The target was a squalene cyclase C-terminal domain-containing protein from Lentisphaerota: MTYAGLKSMIYAKLKKDDPRVKAVAEWASKNYTLDENPGMGLAGHYYYMVAFAKAHAVLGEEIVETPDKQKHQWRTDLIKKLISLQQDKGEWYNDKHGRYMESIPELVTSYSLISMESALQPYLTGR

The starting design was a 78-residue, three-helix minibinder: SANLSKRQKRRMRKLERILEKAKKLAKKGAKNVSGDYKKSLEDSLDRMKPVLEKLFTNPKIDRDVADAVLDKVFGLND

Predicted structure:
């Protein structure tokens, strides 16, 4: 279960008890990172972070526990990561890879905005 | 300045709304984000605005290509 699984769950807006939602949650726990696009290195890193934000917002859990028993506040982790990557003139871009046009600062800045806004919103369900 | 298509104008308005919503949430101190990062977050959102305003006026990028890429990114919302 990889990027396709995250996209499928976002598209379908499935309930928490759906087996596909549980499979995505397990994958997200096992592959929890903001340092890369899992399995792809820095290729599509910012696109991955949009998918990360959308998936965790739908999953509805504030804390992600990883297999090493560490507990992560995904909203805070994402905001911190994006702030750390922001360049001097307020832009973002991927200087290692051009997948998803990530070498174009204006586009990548829009990805970063969408990620930040998703991390700032309350849970998508009425919980 | 470039002539923007109806679709590109709609996307710019969407990005502007997202930015304003993010600024409002950051100012209220969204309860799921640490207050220690509130100022840094507000500064980040302010600094990105002029970059976003140039999205469809960058002469180095085909506007139709930029449009297609944003379809993929916005498709994650839908």
């Amino acid at each position: 279960m990889t990027y396709a699984g995250l996209k499928s769950m976002i598209y379908a807006k499935l309930k928490k008890d759906d087996p596909r939602v549980k499979a995505v949650a397990e994958w997200a726990s096992k592959n929890y990172t903001l340092d890369e696009n899992p399995g792809m290195g820095l290729a599509g890193h910012y696109y991955y972070m949009v998918a990360f934000a959308k998936a965790h917002a739908v999953l509805g859990e504030e804390i992600v526990e990883t297999p090493d028993k560490q507990k992560h506040q995904w909203r805070t982790d994402l905001i911190k990561k994006l702030i750390s990557l922001q360049q001097d003139k307020g832009e973002w871009y991927n200087d290692k890879h051009g997948r998803y046009m990530e070498s174009i600062p204006e586009l990548v800045t829009s990805y970063s905005l969408i990620s930040m806004e998703s991390a700032l919103q309350p849970y998508l369900t009425g919980r | 300045s470039a002539n923007l298509s109806k679709r590109q104008k709609r996307r710019m308005r969407k990005l502007e709304r997202i930015l304003e919503k993010a600024k409002k949430l950051a100012k209220k101190g969204a309860k799921n984000v640490s207050g220690d990062y509130k100022k840094s977050l507000e500064d980040s959102l302010d600094r990105m605005k002029p970059v976003l305003e140039k999205l469809f006026t960058n002469p180095k990028i085909d506007r139709d290509v930029a449009d297609a890429v944003l379809d993929k990114v916005f498709g994650l919302n839908d």

The site was mostly helical, with hydrophobic target residues such as I79, L107, L113 and L120 alongside polar K80, Q86, E106 and E117. All structures and outcomes here were predicted by computer, with none tested experimentally. Each step made two swaps in the best binder so far, called the reference.

## Step 1: L45I and L76V

Binder L45 grazed target L113 and M116, while L76 rested against target Y47 and V50. The variant was predicted to bind more loosely than the reference. I45 met target M116, but V76 had no stable contact, perhaps lacking reach, and binder Y37 lost its hydrogen bond to target K80.

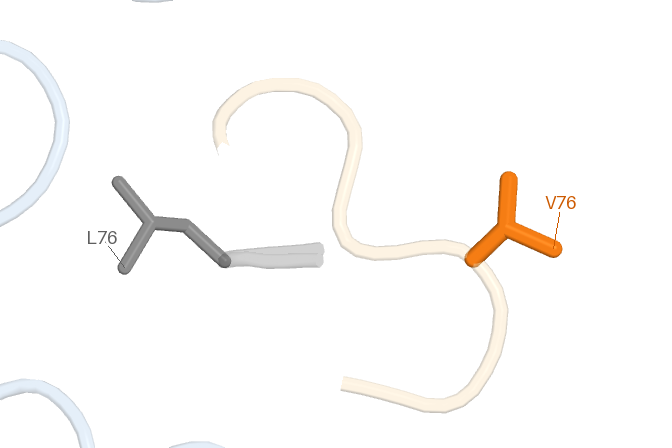
L76V, with the old side chain gray and the new orange; target residues, otherwise blue, are too distant to appear. Each close-up shows one of several predicted models, with close polar atoms joined by dashes; the text counts only contacts that most of the models share.

## Step 2: A68Q and V69I

In helix 3, A68 had no lasting contact and V69 touched target M101. The computed outcome against the reference was a gain, and both swaps were kept. I69 still touched M101 and Q68 remained free, so the contacts offered little explanation.

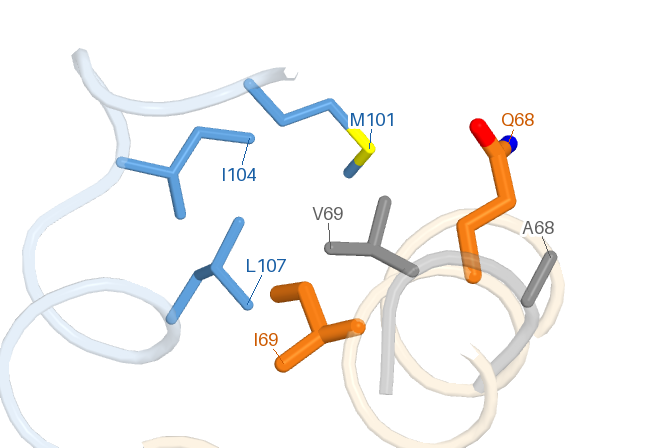
V69I and A68Q beside target M101, I104 and L107.

## Step 3: S44R and G75N

S44 in helix 2 hydrogen-bonded to target Q86 through both backbone and side chain; G75 had no regular partner. Following these swaps, predicted binding was sharply reduced. The binder could not be placed reliably, possibly because arginine could not reproduce serine's short-range bond.

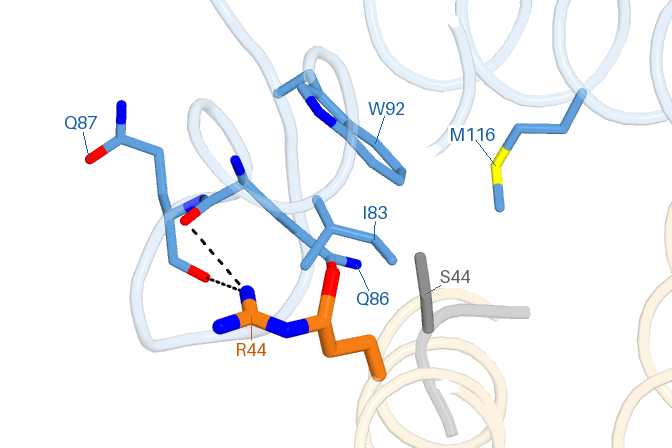
S44R with target I83, Q86 and W92.

## Step 4: L55S and I69L

Binder L55 lay against target E106, and I69 against target M101. The swaps made the modelled binder far less sticky than the reference. S55 still reached E106, while L69 shifted to target Y100. Lost hydrophobic surface or altered helix 3 packing could have been responsible.

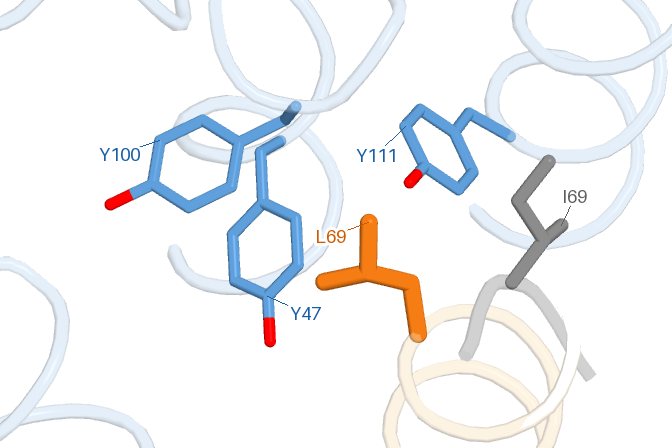
I69L with target Y47, Y100 and Y111.

## Step 5: L52F and D78S

L52 in helix 2 sat against target T109 and S110, and the terminal D78 brushed target Y11. In silico, the pair lowered affinity greatly. No trustworthy complex emerged; an aromatic ring may have been too bulky against that target helix.

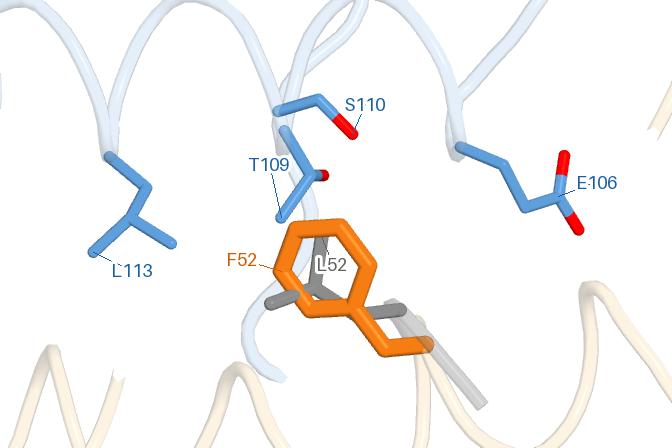
L52F with target T109, S110 and L113.

## Step 6: L41V and S44R

Binder L41 nestled among target I79, M116 and L120, while S44 bonded to target Q86. The prediction was a much looser binder than the reference. Its placement was uncertain. Suspicion fell on the recurring S44R, though valine may also have underfilled the hydrophobic patch.

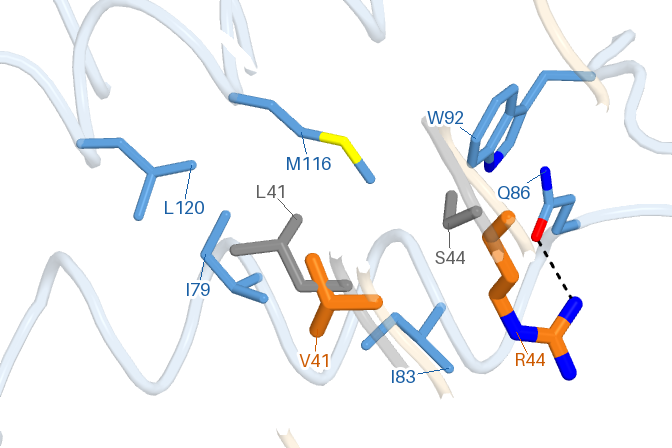
S44R and L41V with target I79, Q86, M116 and L120.

## Step 7: K21Q and K54E

Binder K21 formed a salt bridge with target E117 and touched Q121; binder K54 lay against target E106. Relative to the reference, the computed result was a heavy loss. No dependable pose was found, but removing positive charges beside two glutamates, and adding a negative one, was plausibly unfavorable.

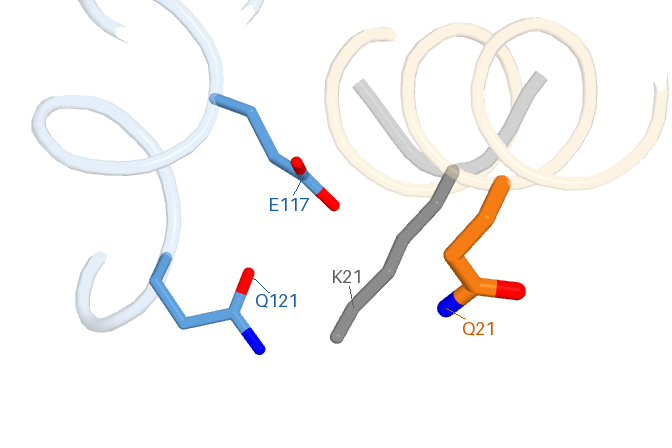
K21Q with target E117 and Q121.

## Step 8: L41F and I61M

Binder L41 contacted target I79, M116 and L120, and loop residue I61 skimmed target E106. After the swaps, modelled binding fell steeply. F41 added target I83 and M61 settled against E106, but binder N58 lost its hydrogen bond to that glutamate. The larger side chains may have displaced their neighbors.

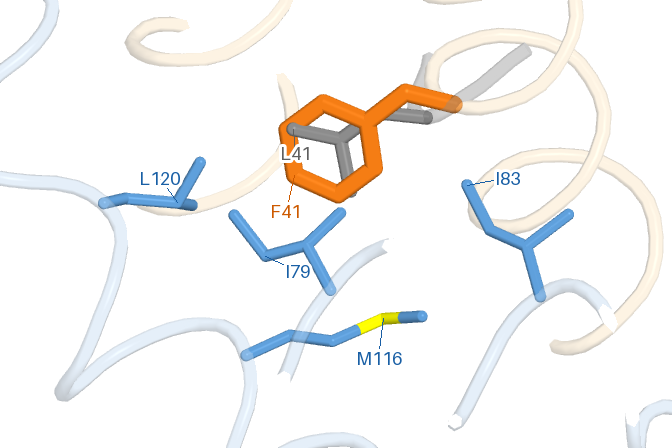
L41F among target I79, I83, M116 and L120.

## Step 9: K23Y and E42Q

Neither K23 in helix 1 nor E42 in helix 2 consistently touched the target. The swaps rendered the binder stickier in the prediction, and this became the reference. Y23 reached target L113, while Q42 stayed unengaged. Binder L19 and A22 gained contacts as I18 lost its own and K21 lost its salt bridge, suggesting that the ring helped reseat helix 1 on hydrophobic surface.

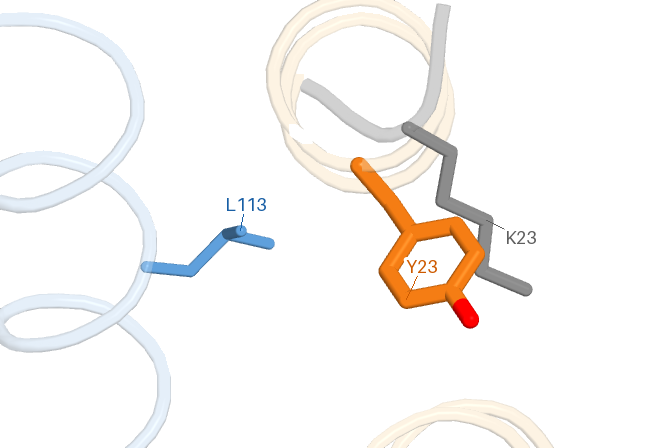
K23Y beside target L113.

## Step 10: D36M and R47S

Binder D36 made a salt bridge with target K80, and R47 hydrogen-bonded to target Q86 and the backbone of Q87 and D88. Computationally, affinity dropped far below the reference. The pose was unresolved, but methionine lacked aspartate's charge, and serine was probably too short to span that target loop.

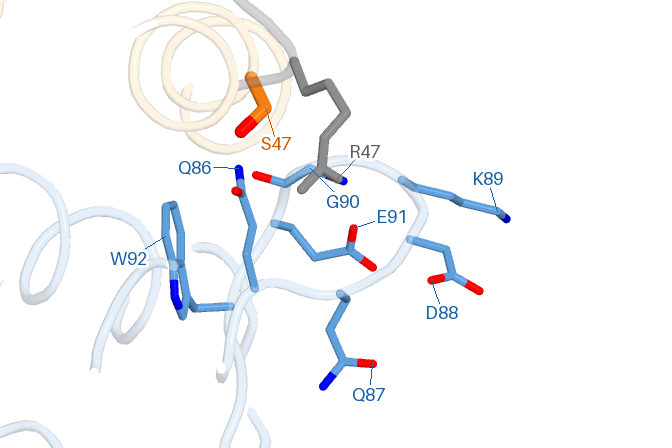
R47S beside the target stretch from Q86 to W92.

## Step 11: N32Q and S44L

Binder N32 hydrogen-bonded to the backbone of target Y123 and touched target G126; S44 held target Q86. This binder was expected to be far looser than the reference. No convincing pose resulted. Leucine had no hydroxyl to offer, and the longer glutamine may have misplaced its amide.

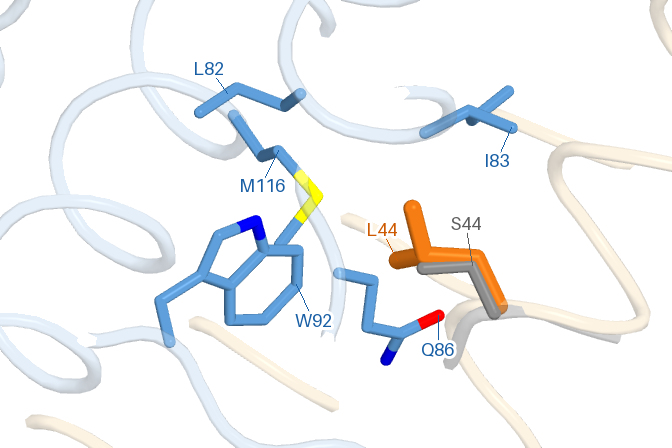
S44L with target I83, Q86 and W92.

## Step 12: V33Y and S44A

Loop residue V33 leaned on target Y123, and S44 bonded to target Q86. The predicted outcome was a large loss against the reference, with no reliable placement. Alanine could hardly have crowded the site, which pointed toward the missing hydroxyl, although V33Y could have contributed.

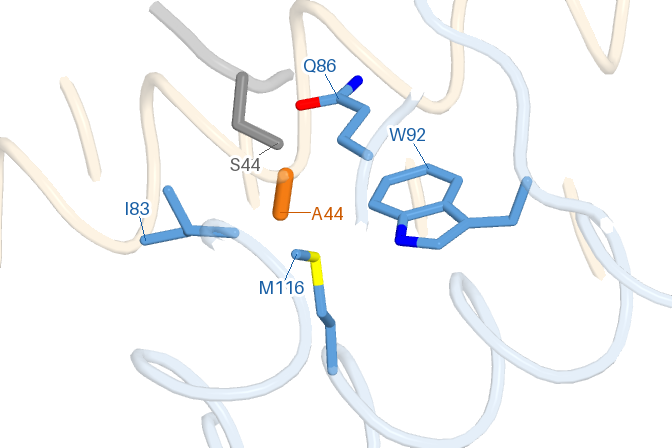
S44A with target I83, Q86, W92 and M116.

## Step 13: A26K and L76W

Binder A26 faced target E117, and L76 touched target V50. With these swaps, computed binding was greatly weakened. The complex was too uncertain to read. Lysine might have paired with E117, but either enlarged side chain may have lacked room.

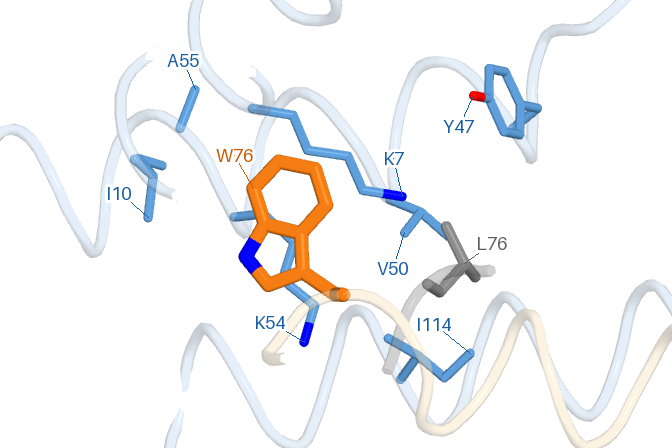
L76W with target residues including Y47, V50 and I114.

## Step 14: A2K and G29A

Binder A2 had no settled contact, and G29 in helix 1 only grazed target L120, Y123 and L124. The swaps left the modelled binder about as sticky as the reference, which was retained. K2 stayed free, while A29's methyl fitted against those same residues, apparently adding little.

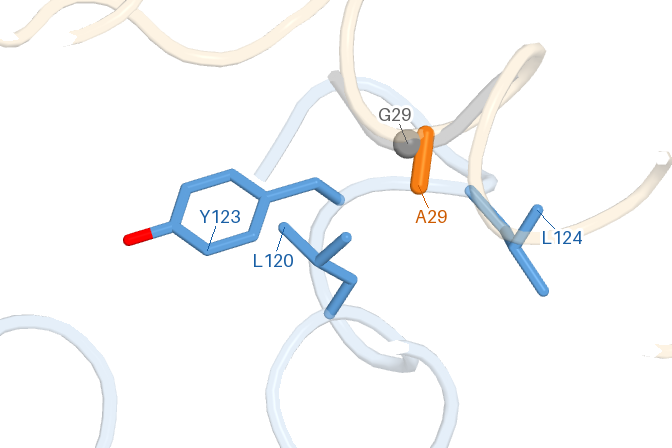
G29A with target L120, Y123 and L124.

## Step 15: R47Q and K72W

Binder R47 bonded to the target's Q86 loop, while K72 lightly touched target Y100 and Y111. In silico, affinity fell a long way. W72 spread across target K7, Y47, V50, A51 and Y111, but Q47 merely touched target G90. The added packing seemingly could not replace arginine's hydrogen bonds.

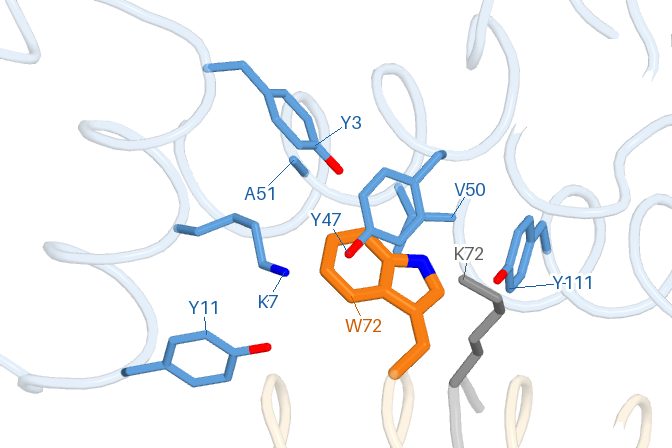
K72W with target K7, Y47, V50, A51 and Y111.

## Step 16: D36M and L41F

Binder D36 paired with target K80, and L41 occupied the patch of target I79, M116 and L120. Binding was predicted to be much looser than for the reference, and no clear pose emerged. Both swaps had appeared in earlier losses, so lost charge and excess bulk each remained plausible.

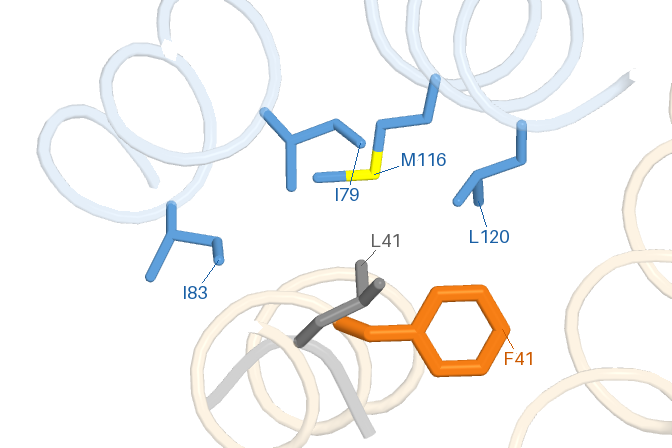
L41F with target I79, I83, M116 and L120.

## Step 17: S40G and S44F

In helix 2, S40 touched target I83 and S44 bonded to target Q86. Compared with the reference, the modelled outcome was a severe loss. The binder had no well-defined position. Serine's bond to Q86 was again impossible, and glycine may have destabilized the helix.

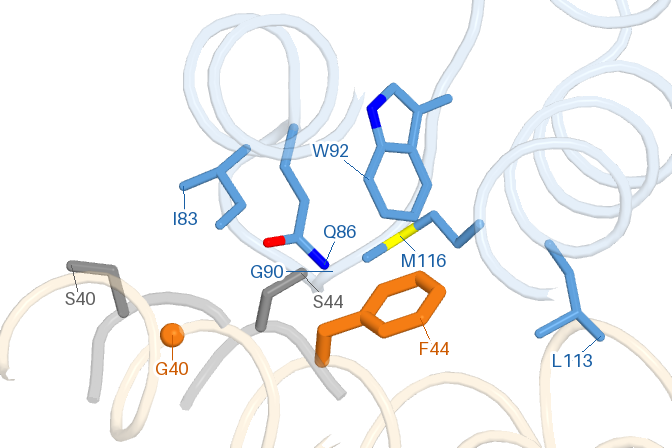
S44F and S40G with target I83, Q86 and W92.

## Step 18: L25R and S40A

L25 in helix 1 lay against target E117 and L124, and S40 against target I83. Following the swaps, predicted binding was enhanced, giving a new reference. R25 formed a salt bridge with E117 while still touching L124, and A40 kept I83. Charge pairing probably helped, as might alanine's preference for helices.

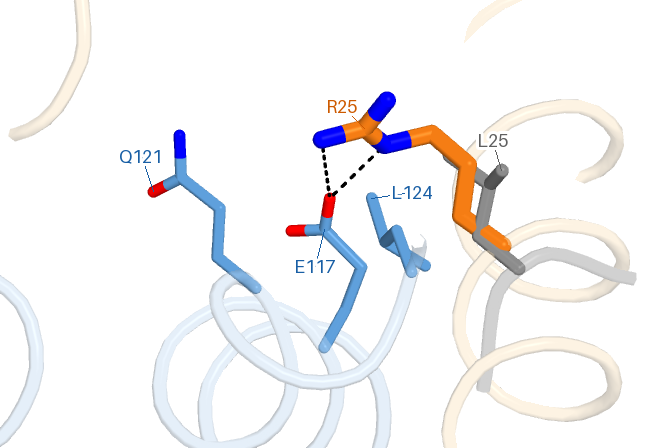
L25R with target E117, Q121 and L124.

## Step 19: Y23M and A26E

Binder Y23 rested on target L113, and A26 on target E117. The swaps made the binder far less sticky in the model and were dropped. Neither new residue held a contact, and binder L19 and A22 lost packing. As with lysine, a long side chain at position 26 may not have fitted; charge repulsion and the missing ring were also candidates.

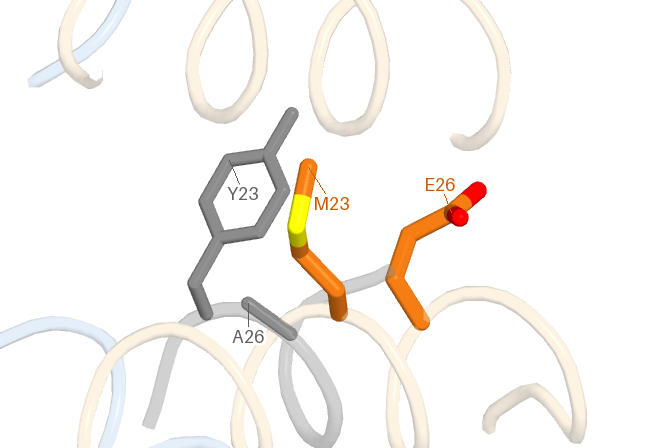
A26E and Y23M, with no target residue near enough to draw.

## What this target wants

The best design came from step 18, carried K23Y, L25R, S40A, E42Q, A68Q and V69I, and was predicted to bind far better than the start: SANLSKRQKRRMRKLERILEKAYKRAKKGAKNVSGDYKKALQDSLDRMKPVLEKLFTNPKIDRDVADQILDKVFGLND

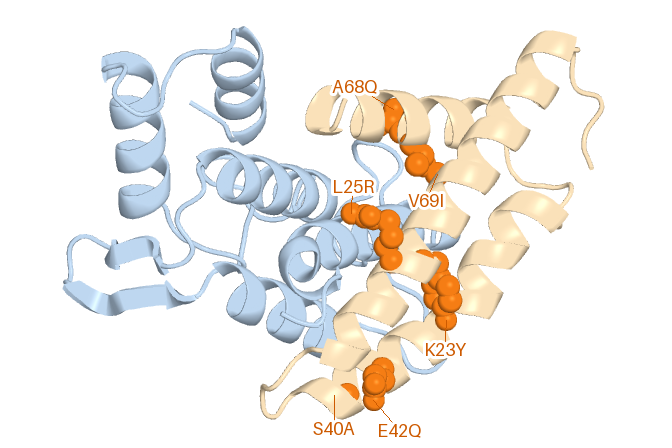
The final complex, with the target pale blue, the binder pale orange and the changed side chains as orange spheres.

Because swaps always came in pairs, preferences at single positions remained inferences. The predictions favored polar anchors on and just before helix 2: serine at binder position 44 for target Q86, arginine at 47 for the same target loop, and aspartate at 36 for target K80. Around these, medium-sized hydrophobic side chains at binder positions 41, 48 and 52 covered target I79, W92, T109, L113, M116 and L120.

On helix 1, the predictions favored an aromatic residue at 23 against target L113, arginine at 25 for target E117, and a small residue at 26. On helix 3, they favored Q68 with I69, which in the final complex together covered target M101, L107, S110 and Y111.

The models argued against replacing binder S44, R47 or D36, resizing L41, enlarging A26 or L52, and placing acids beside target E106 or E117. Extra contacts from bulky side chains did not improve predicted binding when hydrogen bonds were lost along the way.